Researcher: How does a small protein grip a surface where greasy side chains lie among charges and backbone groups that need partners once water leaves? That is the problem at this site on a Helicobacter formyltransferase family protein, and we start from a 64-residue minibinder.

Target: MLFSHRPKQSEAISAKEIAAKWNLKYQECASDAEIPNECDIYVITGCGILSQECLKGKKVLNAHPGIIPNSRGLDSFKWAILEDRPLGVTLHYINEEVDSGEIVAVMPTQVYESDTLHTLARRHYENEIALIANFKYHLQNPSNPYDEIPQMQSTKRMKPIEEKEMMNHFEAYRQKWQCNE

Starting binder: MSTAFLADVVEALLEEAAEDEDGEELDITITHVRDPRRGRRRRRSDEGDPLILFLRIRKRRRRR

Predicted starting complex, target first:
Amino acid sequence: MLFSHRPKQSEAISAKEIAAKWNLKYQECASDAEIPNECDIYVITGCGILSQECLKGKKVLNAHPGIIPNSRGLDSFKWAILEDRPLGVTLHYINEEVDSGEIVAVMPTQVYESDTLHTLARRHYENEIALIANFKYHLQNPSNPYDEIPQMQSTKRMKPIEEKEMMNHFEAYRQKWQCNE
Amino acid sequence: MSTAFLADVVEALLEEAAEDEDGEELDITITHVRDPRRGRRRRRSDEGDPLILFLRIRKRRRRR
Repeated sequence: MLFSHRPKQSEAISAKEIAAKWNLKYQECASDAEIPNECDIYVITGCGILSQECLKGKKVLNAHPGIIPNSRGLDSFKWAILEDRPLGVTLHYINEEVDSGEIVAVMPTQVYESDTLHTLARRHYENEIALIANFKYHLQNPSNPYDEIPQMQSTKRMKPIEEKEMMNHFEAYRQKWQCNE
Repeated sequence: MSTAFLADVVEALLEEAAEDEDGEELDITITHVRDPRRGRRRRRSDEGDPLILFLRIRKRRRRR
């Protein structure tokens, strides 16, 4: 089983069940083109290719678990460790008129001397959640401490051999990036 | 992507809204898109079938 920065799902809960648990409205649409344009903000929490028709007239936010444009693509957490990149989460608009660089906020993921791979992964995931939960603050207070970071090639899903290399590299990564306490 | 991420996001959004005494209330709708065209071109590139889940958020003013 390959490592993921997100916690292992302990039970299968559908989107409908989640809505019911919190007494929220729930809708199903046959396609993204049918999503009503009645809301102030939209947050994507799944995978998929969004049509231009869906995106037109909507403010659609996404939280990516990498610092855009330096850490784009799949398995950004693991690739950042293997390749000695800074860690962070990016809140950005999805907009087909603008390159993937319409960034609202970047939240660095602090690395500490006491971190294991798992504690760092948990903090990274928690930052992803916090970035979305505080979207109102970030829209009014845009912040990108890495606004001049170089763009890198989008990464692919990490293969098992590369993941083993990443795990062997973690201690060096931590020592390089840990903050002084 | 699993629905665990959606659940954690929803919980955190609701906790933030509850702690914001002077803030706007959020009217949240979960929208599940069953796009039948998702598998035609991209199945091998990622974690299987794409799943599009939206949180649709409408801000409401506090009542008088």

Modeller: Every structure and binding outcome here is computed, not measured. Swaps are always in the binder, and each design is compared with the incumbent, the best so far.

Researcher: Take M1I+E11R. M1 lies against target G46, and helical E11 against target W22. Does this damage the interface?

Modeller: No, predicted binding holds. I1 only grazes G46, while R11 still meets W22, probably through its aliphatic stem. The start remains the incumbent.

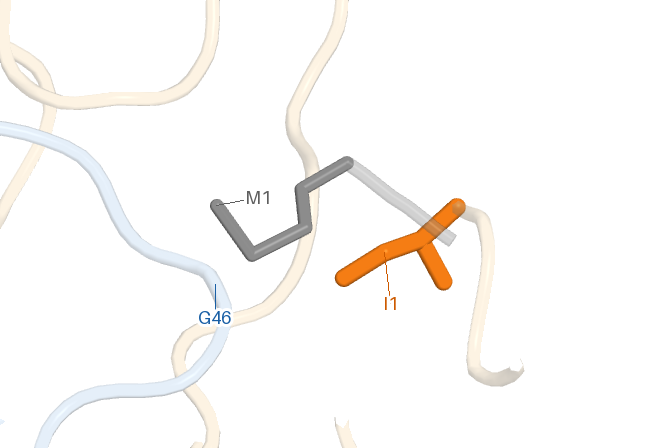
M1I near target G46, with the old side chain gray, the new one orange and the target blue. Throughout, dashed lines are the polar contacts of just the one model drawn; a bond that most other predictions lack is treated as absent in the text.

Researcher: In the helix, L6 touches target A15, I18 and T45; in the first strand, I28 touches target L24. Would L6P+I28T bind better or worse?

Modeller: Worse, by prediction. P6 keeps only T45, though T28 still reaches L24. Proline may strain the helix and threonine offers less hydrophobic surface, so either could be responsible.

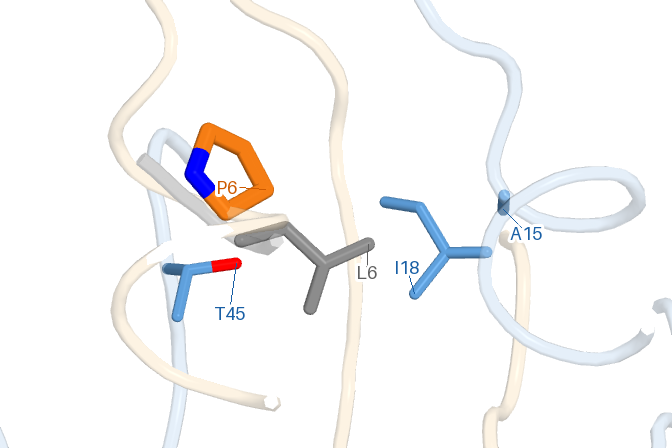
L6P with target A15, I18 and T45.

Researcher: Characterise I30V+R56Q. I30 sits among target I18, A19, L24 and Y26. R56, on the second strand, hydrogen-bonds to target Q27.

Modeller: Neutral, as modelled. V30 trades I18 and L24 for A15 but keeps its backbone pairing, and Q56 retains the Q27 bond. Neither swap is kept.

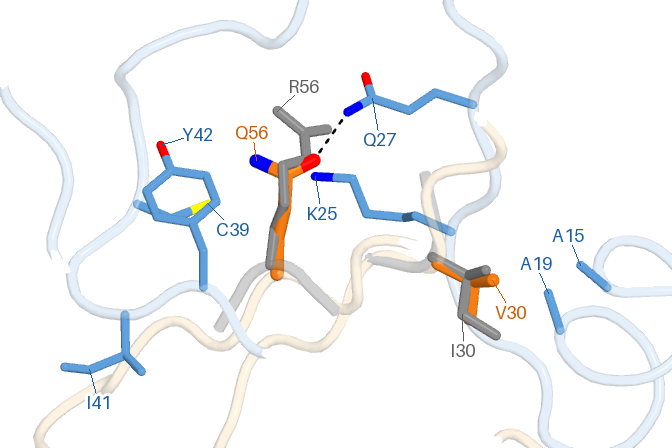
I30V+R56Q with target A15, A19, Q27 and Y42.

Researcher: E16 skims target A133 and N134, and H32 hydrogen-bonds to target Y26. Is E16N+H32S stronger or weaker?

Modeller: Predicted to be on par, so the incumbent stays. S32 preserves the Y26 bond. N16 bonds to N134 and the A133 backbone, perhaps merely replacing bonds to water.

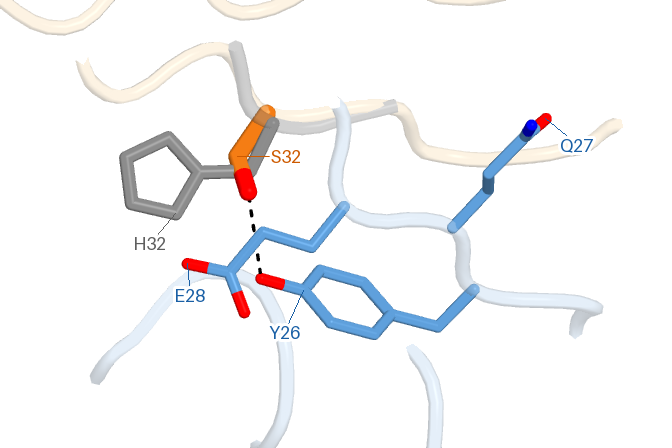
H32S with target Y26, Q27 and E28.

Researcher: V10 rests on target W22, and the backbone of R34 pairs with target C29. Does V10I+R34Q harm binding?

Modeller: No, it likely holds. I10 also reaches target L24, and Q34 adds a hydrogen bond to target E28, but these bring no clear gain and are dropped.

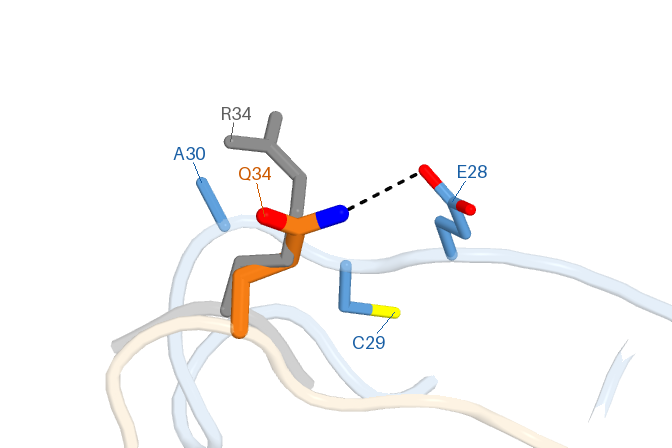
R34Q with target E28, C29 and A30.

Researcher: T31 brushes target Q27 and C29, while loop residue E47 has no lasting partner. Is T31F+E47D better or worse?

Modeller: About the same in the predictions. F31 settles against target Q27, I35 and P36, and D47 stays free. Binder F54 loses target Y42, possibly offsetting the new packing. The incumbent stands.

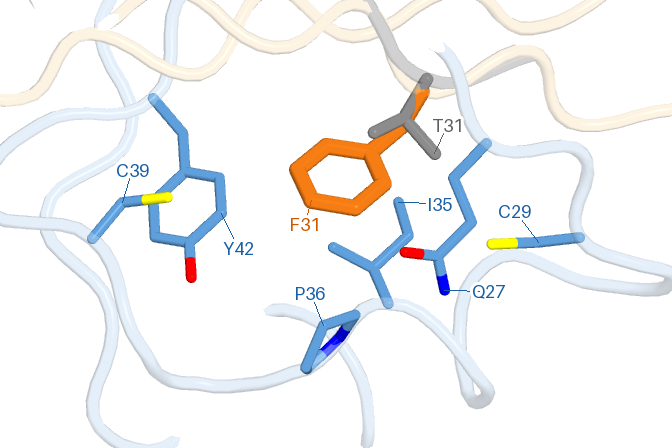
T31F with target Q27, I35, P36 and Y42.

Researcher: What is the effect of L6M+L14A? L6 contacts target A15, I18 and T45, and L14 contacts target W22.

Modeller: Unfavourable: predicted binding suffers. M6 loses A15, as proline did, and A14 meets W22 with a much smaller side chain. Looser helix packing is plausible, though neither swap is isolated.

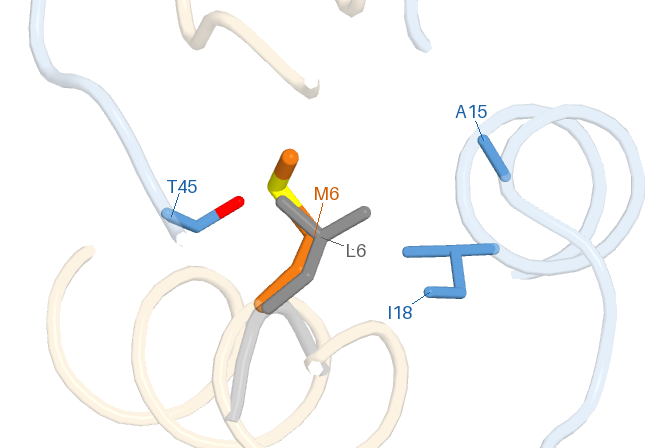
L6M with target A15, I18 and T45.

Researcher: D8 hydrogen-bonds to target Y125. I57 pairs with the backbone of target D40 and I41 and touches F135. Is D8Q+I57V stronger or weaker?

Modeller: Neither, as computed, and it is set aside. Q8 keeps the Y125 bond, suggesting that charge is unnecessary there. V57 loses I41 but retains F135 and a bond to D40.

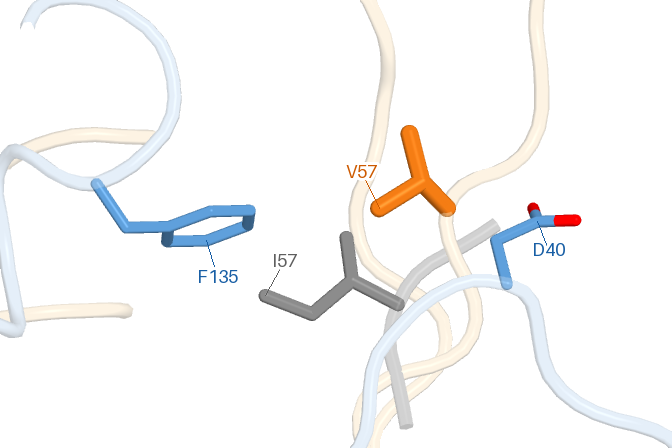
I57V with target D40 and F135.

Researcher: Would E16P+I28R damage the interface? E16 lightly touches target A133 and N134, and I28 leans on target L24.

Modeller: Yes, binding likely suffers. P16 loses contact, and binder D20 loses its salt bridge to target K136. R28 keeps L24 and adds backbone pairing with target K25. Proline may distort the helix, or L24 may prefer a nonpolar neighbour.

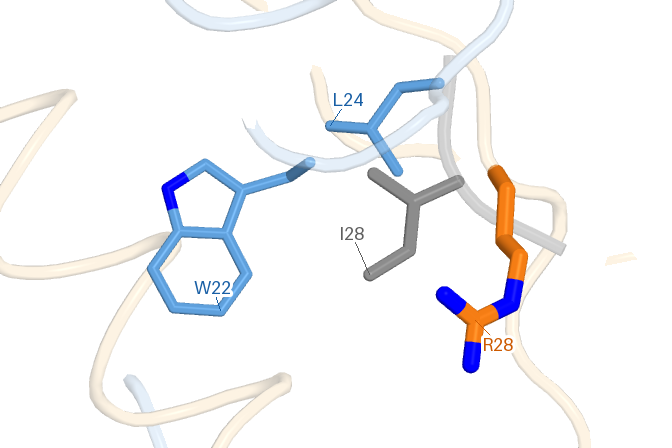
I28R with target W22 and L24.

Researcher: And E16Q+R56E, better or worse? E16 has that same light contact, while R56 bonds to target Q27 and lies against C39 and Y42.

Modeller: Predicted to be level, so nothing is carried forward. Q16 sits closer to target A133 and N134. E56 preserves arginine's contacts, suggesting that hydrogen bonding matters more than charge there.

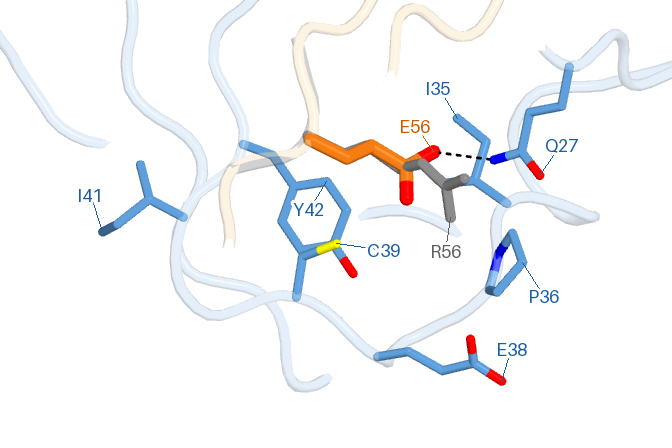
R56E with target Q27, C39 and Y42.

Researcher: Characterise R42Q+D46R, at loop positions with no persistent target contact.

Modeller: Neutral: modelled binding is unaltered. Neither replacement finds a steady partner, so both probably face solvent. The start is still the incumbent.

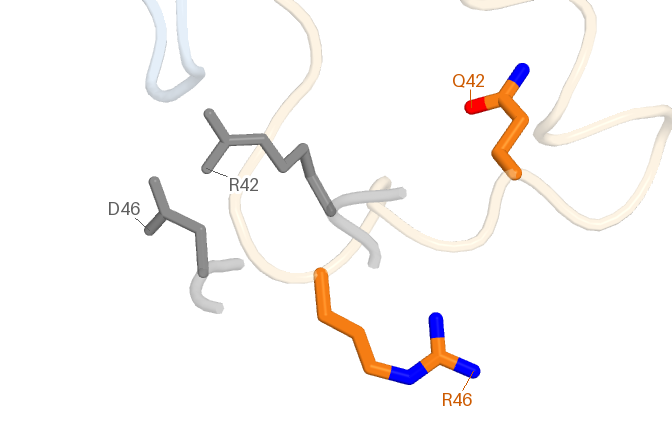
R42Q+D46R, with no target residue near enough to draw.

Researcher: Loop residue I52 touches target L50, and F54, on the second strand, touches target I35 and Y42. Is I52D+F54I stronger or weaker?

Modeller: Stronger, by prediction, and it becomes the incumbent. D52 hydrogen-bonds to the backbone of target C47, while I54 lies against target Y42 and I44. Aspartate may anchor the loop, and branched isoleucine suits a strand, but the credit cannot be divided.

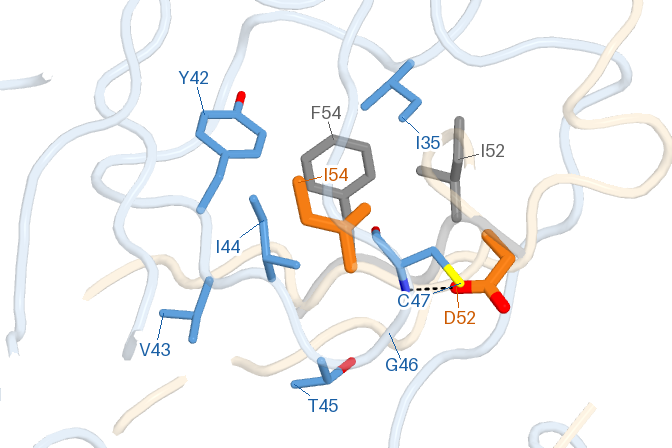
I52D+F54I with target Y42, I44 and C47.

Researcher: In this incumbent, D49 touches target C47 and pairs with the backbone of target I49, and I54 meets Y42 and I44. Does D49E+I54K hurt?

Modeller: Yes, predicted binding suffers. E49 lets go, and K54 exchanges its partners for target I35. The loop may have loosened, and lysine probably suits this hydrophobic patch poorly.

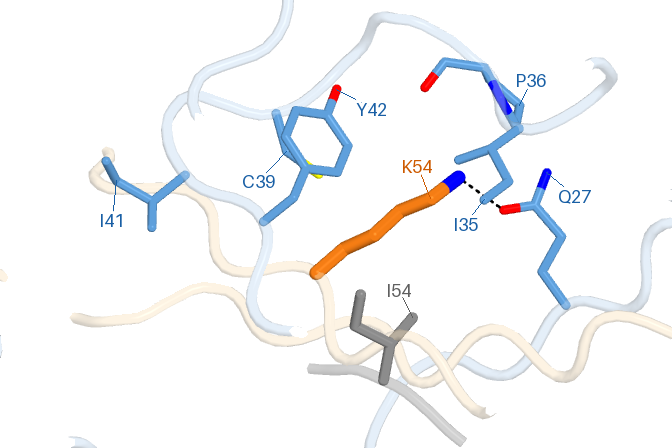
I54K with target I35, P36 and Y42.

Researcher: R58 bonds to the backbone of target E38. K59 touches target K136, and its backbone bonds to target D40. Is R58K+K59E better or worse?

Modeller: Neither, as modelled, so the incumbent stays. K58 loses its bond. E59 forms a salt bridge with K136 but sits near negative D40, and binder E24 loses its own K136 bridge. These effects may cancel.

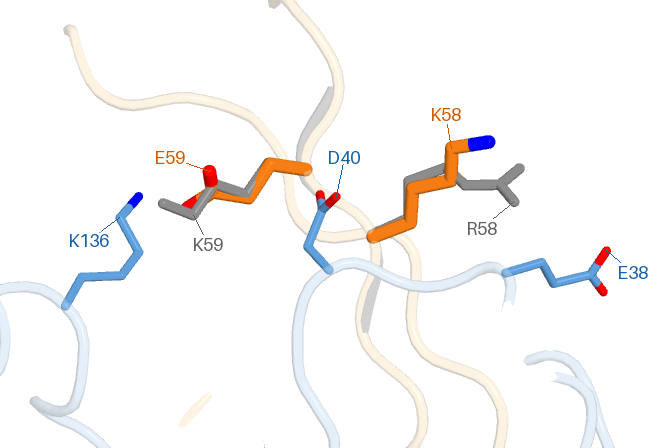
R58K+K59E with target E38, D40 and K136.

Researcher: Characterise F5D+T31V. Helical F5 nestles among target R6, T45, Y125, E128, I129 and I132; T31 only brushes target Q27, C29 and I35.

Modeller: Unfavourable, by prediction. D5 hydrogen-bonds to target Q9 and Y125 but abandons the rest of the pocket. V31's contacts match threonine's, so losing the buried ring is the likelier cause.

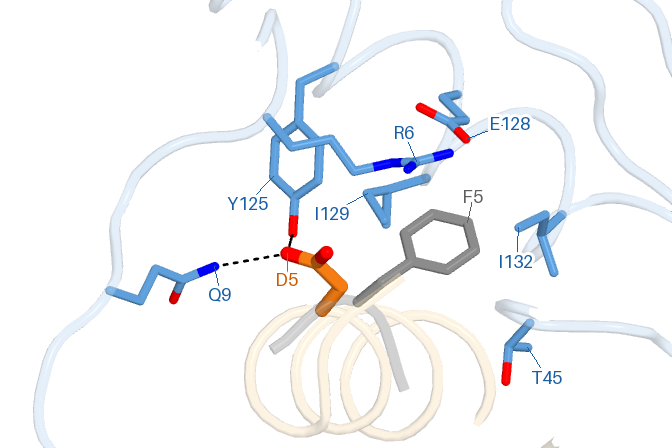
F5D with target Q9, Y125, I129 and I132.

Researcher: L26 grazes target F135 and K136. L51 touches target I44 and L50 and pairs with the I49 backbone. Is L26D+L51Y stronger or weaker?

Modeller: Predicted to be weaker. D26 gains a salt bridge to K136, but Y51 loses leucine's contacts and only skims target G46 and C47. The bulkier ring may not fit, or aspartate may disfavour the strand.

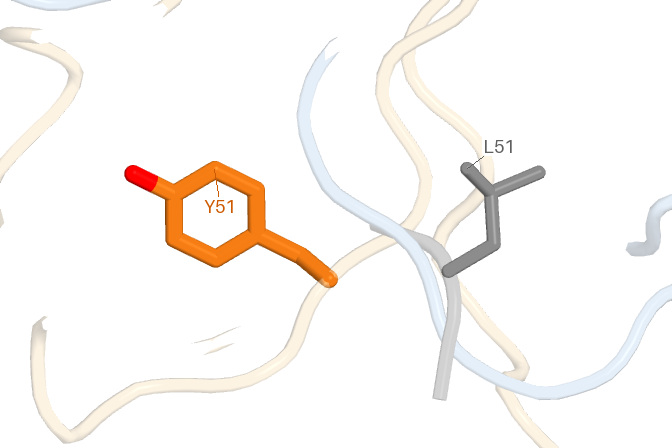
L51Y, with no target residue near enough to draw.

Researcher: H32 bonds to target Y26 and pairs with the backbone of Q27 and C29. K59 meets target D40 and K136. Does H32Q+K59I damage the interface?

Modeller: No, it likely benefits binding, and both swaps are kept. Q32 reproduces histidine's contacts. I59 keeps the backbone bond, adds packing with target F135 and removes a positive charge beside K136. That is a plausible explanation, though Q32 may contribute.

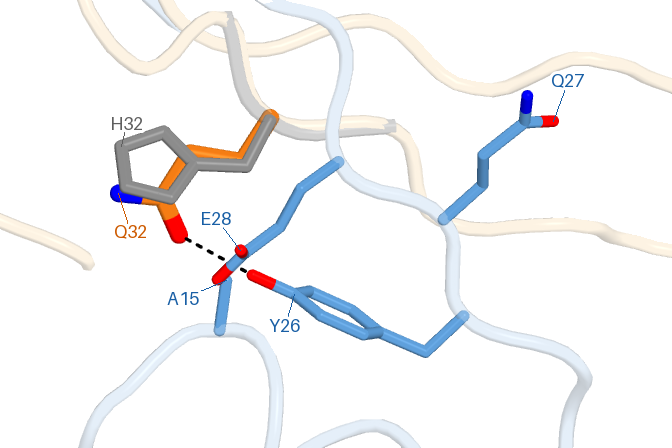
H32Q with target Y26, Q27 and E28.

Researcher: Which design is best overall?

Modeller: The one carrying H32Q+I52D+F54I+K59I, predicted to bind far better than the start, with a confidently modelled interface.

Final binder: MSTAFLADVVEALLEEAAEDEDGEELDITITQVRDPRRGRRRRRSDEGDPLDLILRIRIRRRRR

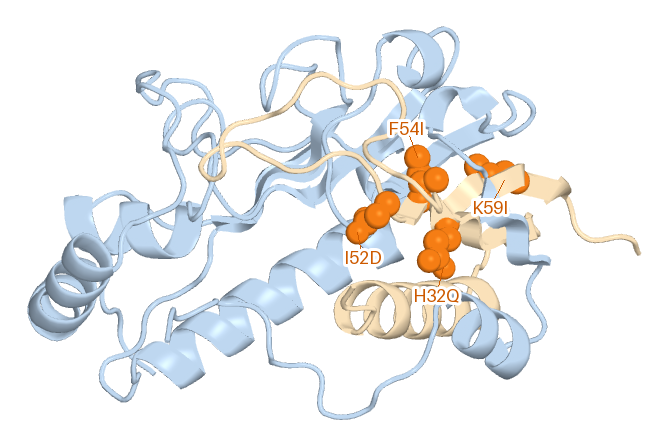
The final complex, with the target pale blue, the binder pale orange and changed side chains as orange spheres.

Researcher: What does this target want from a binder?

Modeller: The predictions favour a hydrophobic helix face, flanked by strands that pair with the target's backbone around K25 to C29 and D40 to T45. On the helix, they favour F5 in the pocket by target Y125 and I132, L6 against target A15 and I18, and bulk at 14 beside target W22. Elsewhere, they favour nonpolar residues at binder 28, 30, 51 and 57, a short acid at 49 and 52, isoleucine at 54 and 59, and a hydrogen-bonding side chain such as glutamine at 32. Binder positions 8 and 56 accept different polar residues.

They argue against helix prolines, charges at binder 5 or 54, and giving up hydrophobic packing for a salt bridge. All the swaps come in pairs, so these preferences for individual positions remain inferences.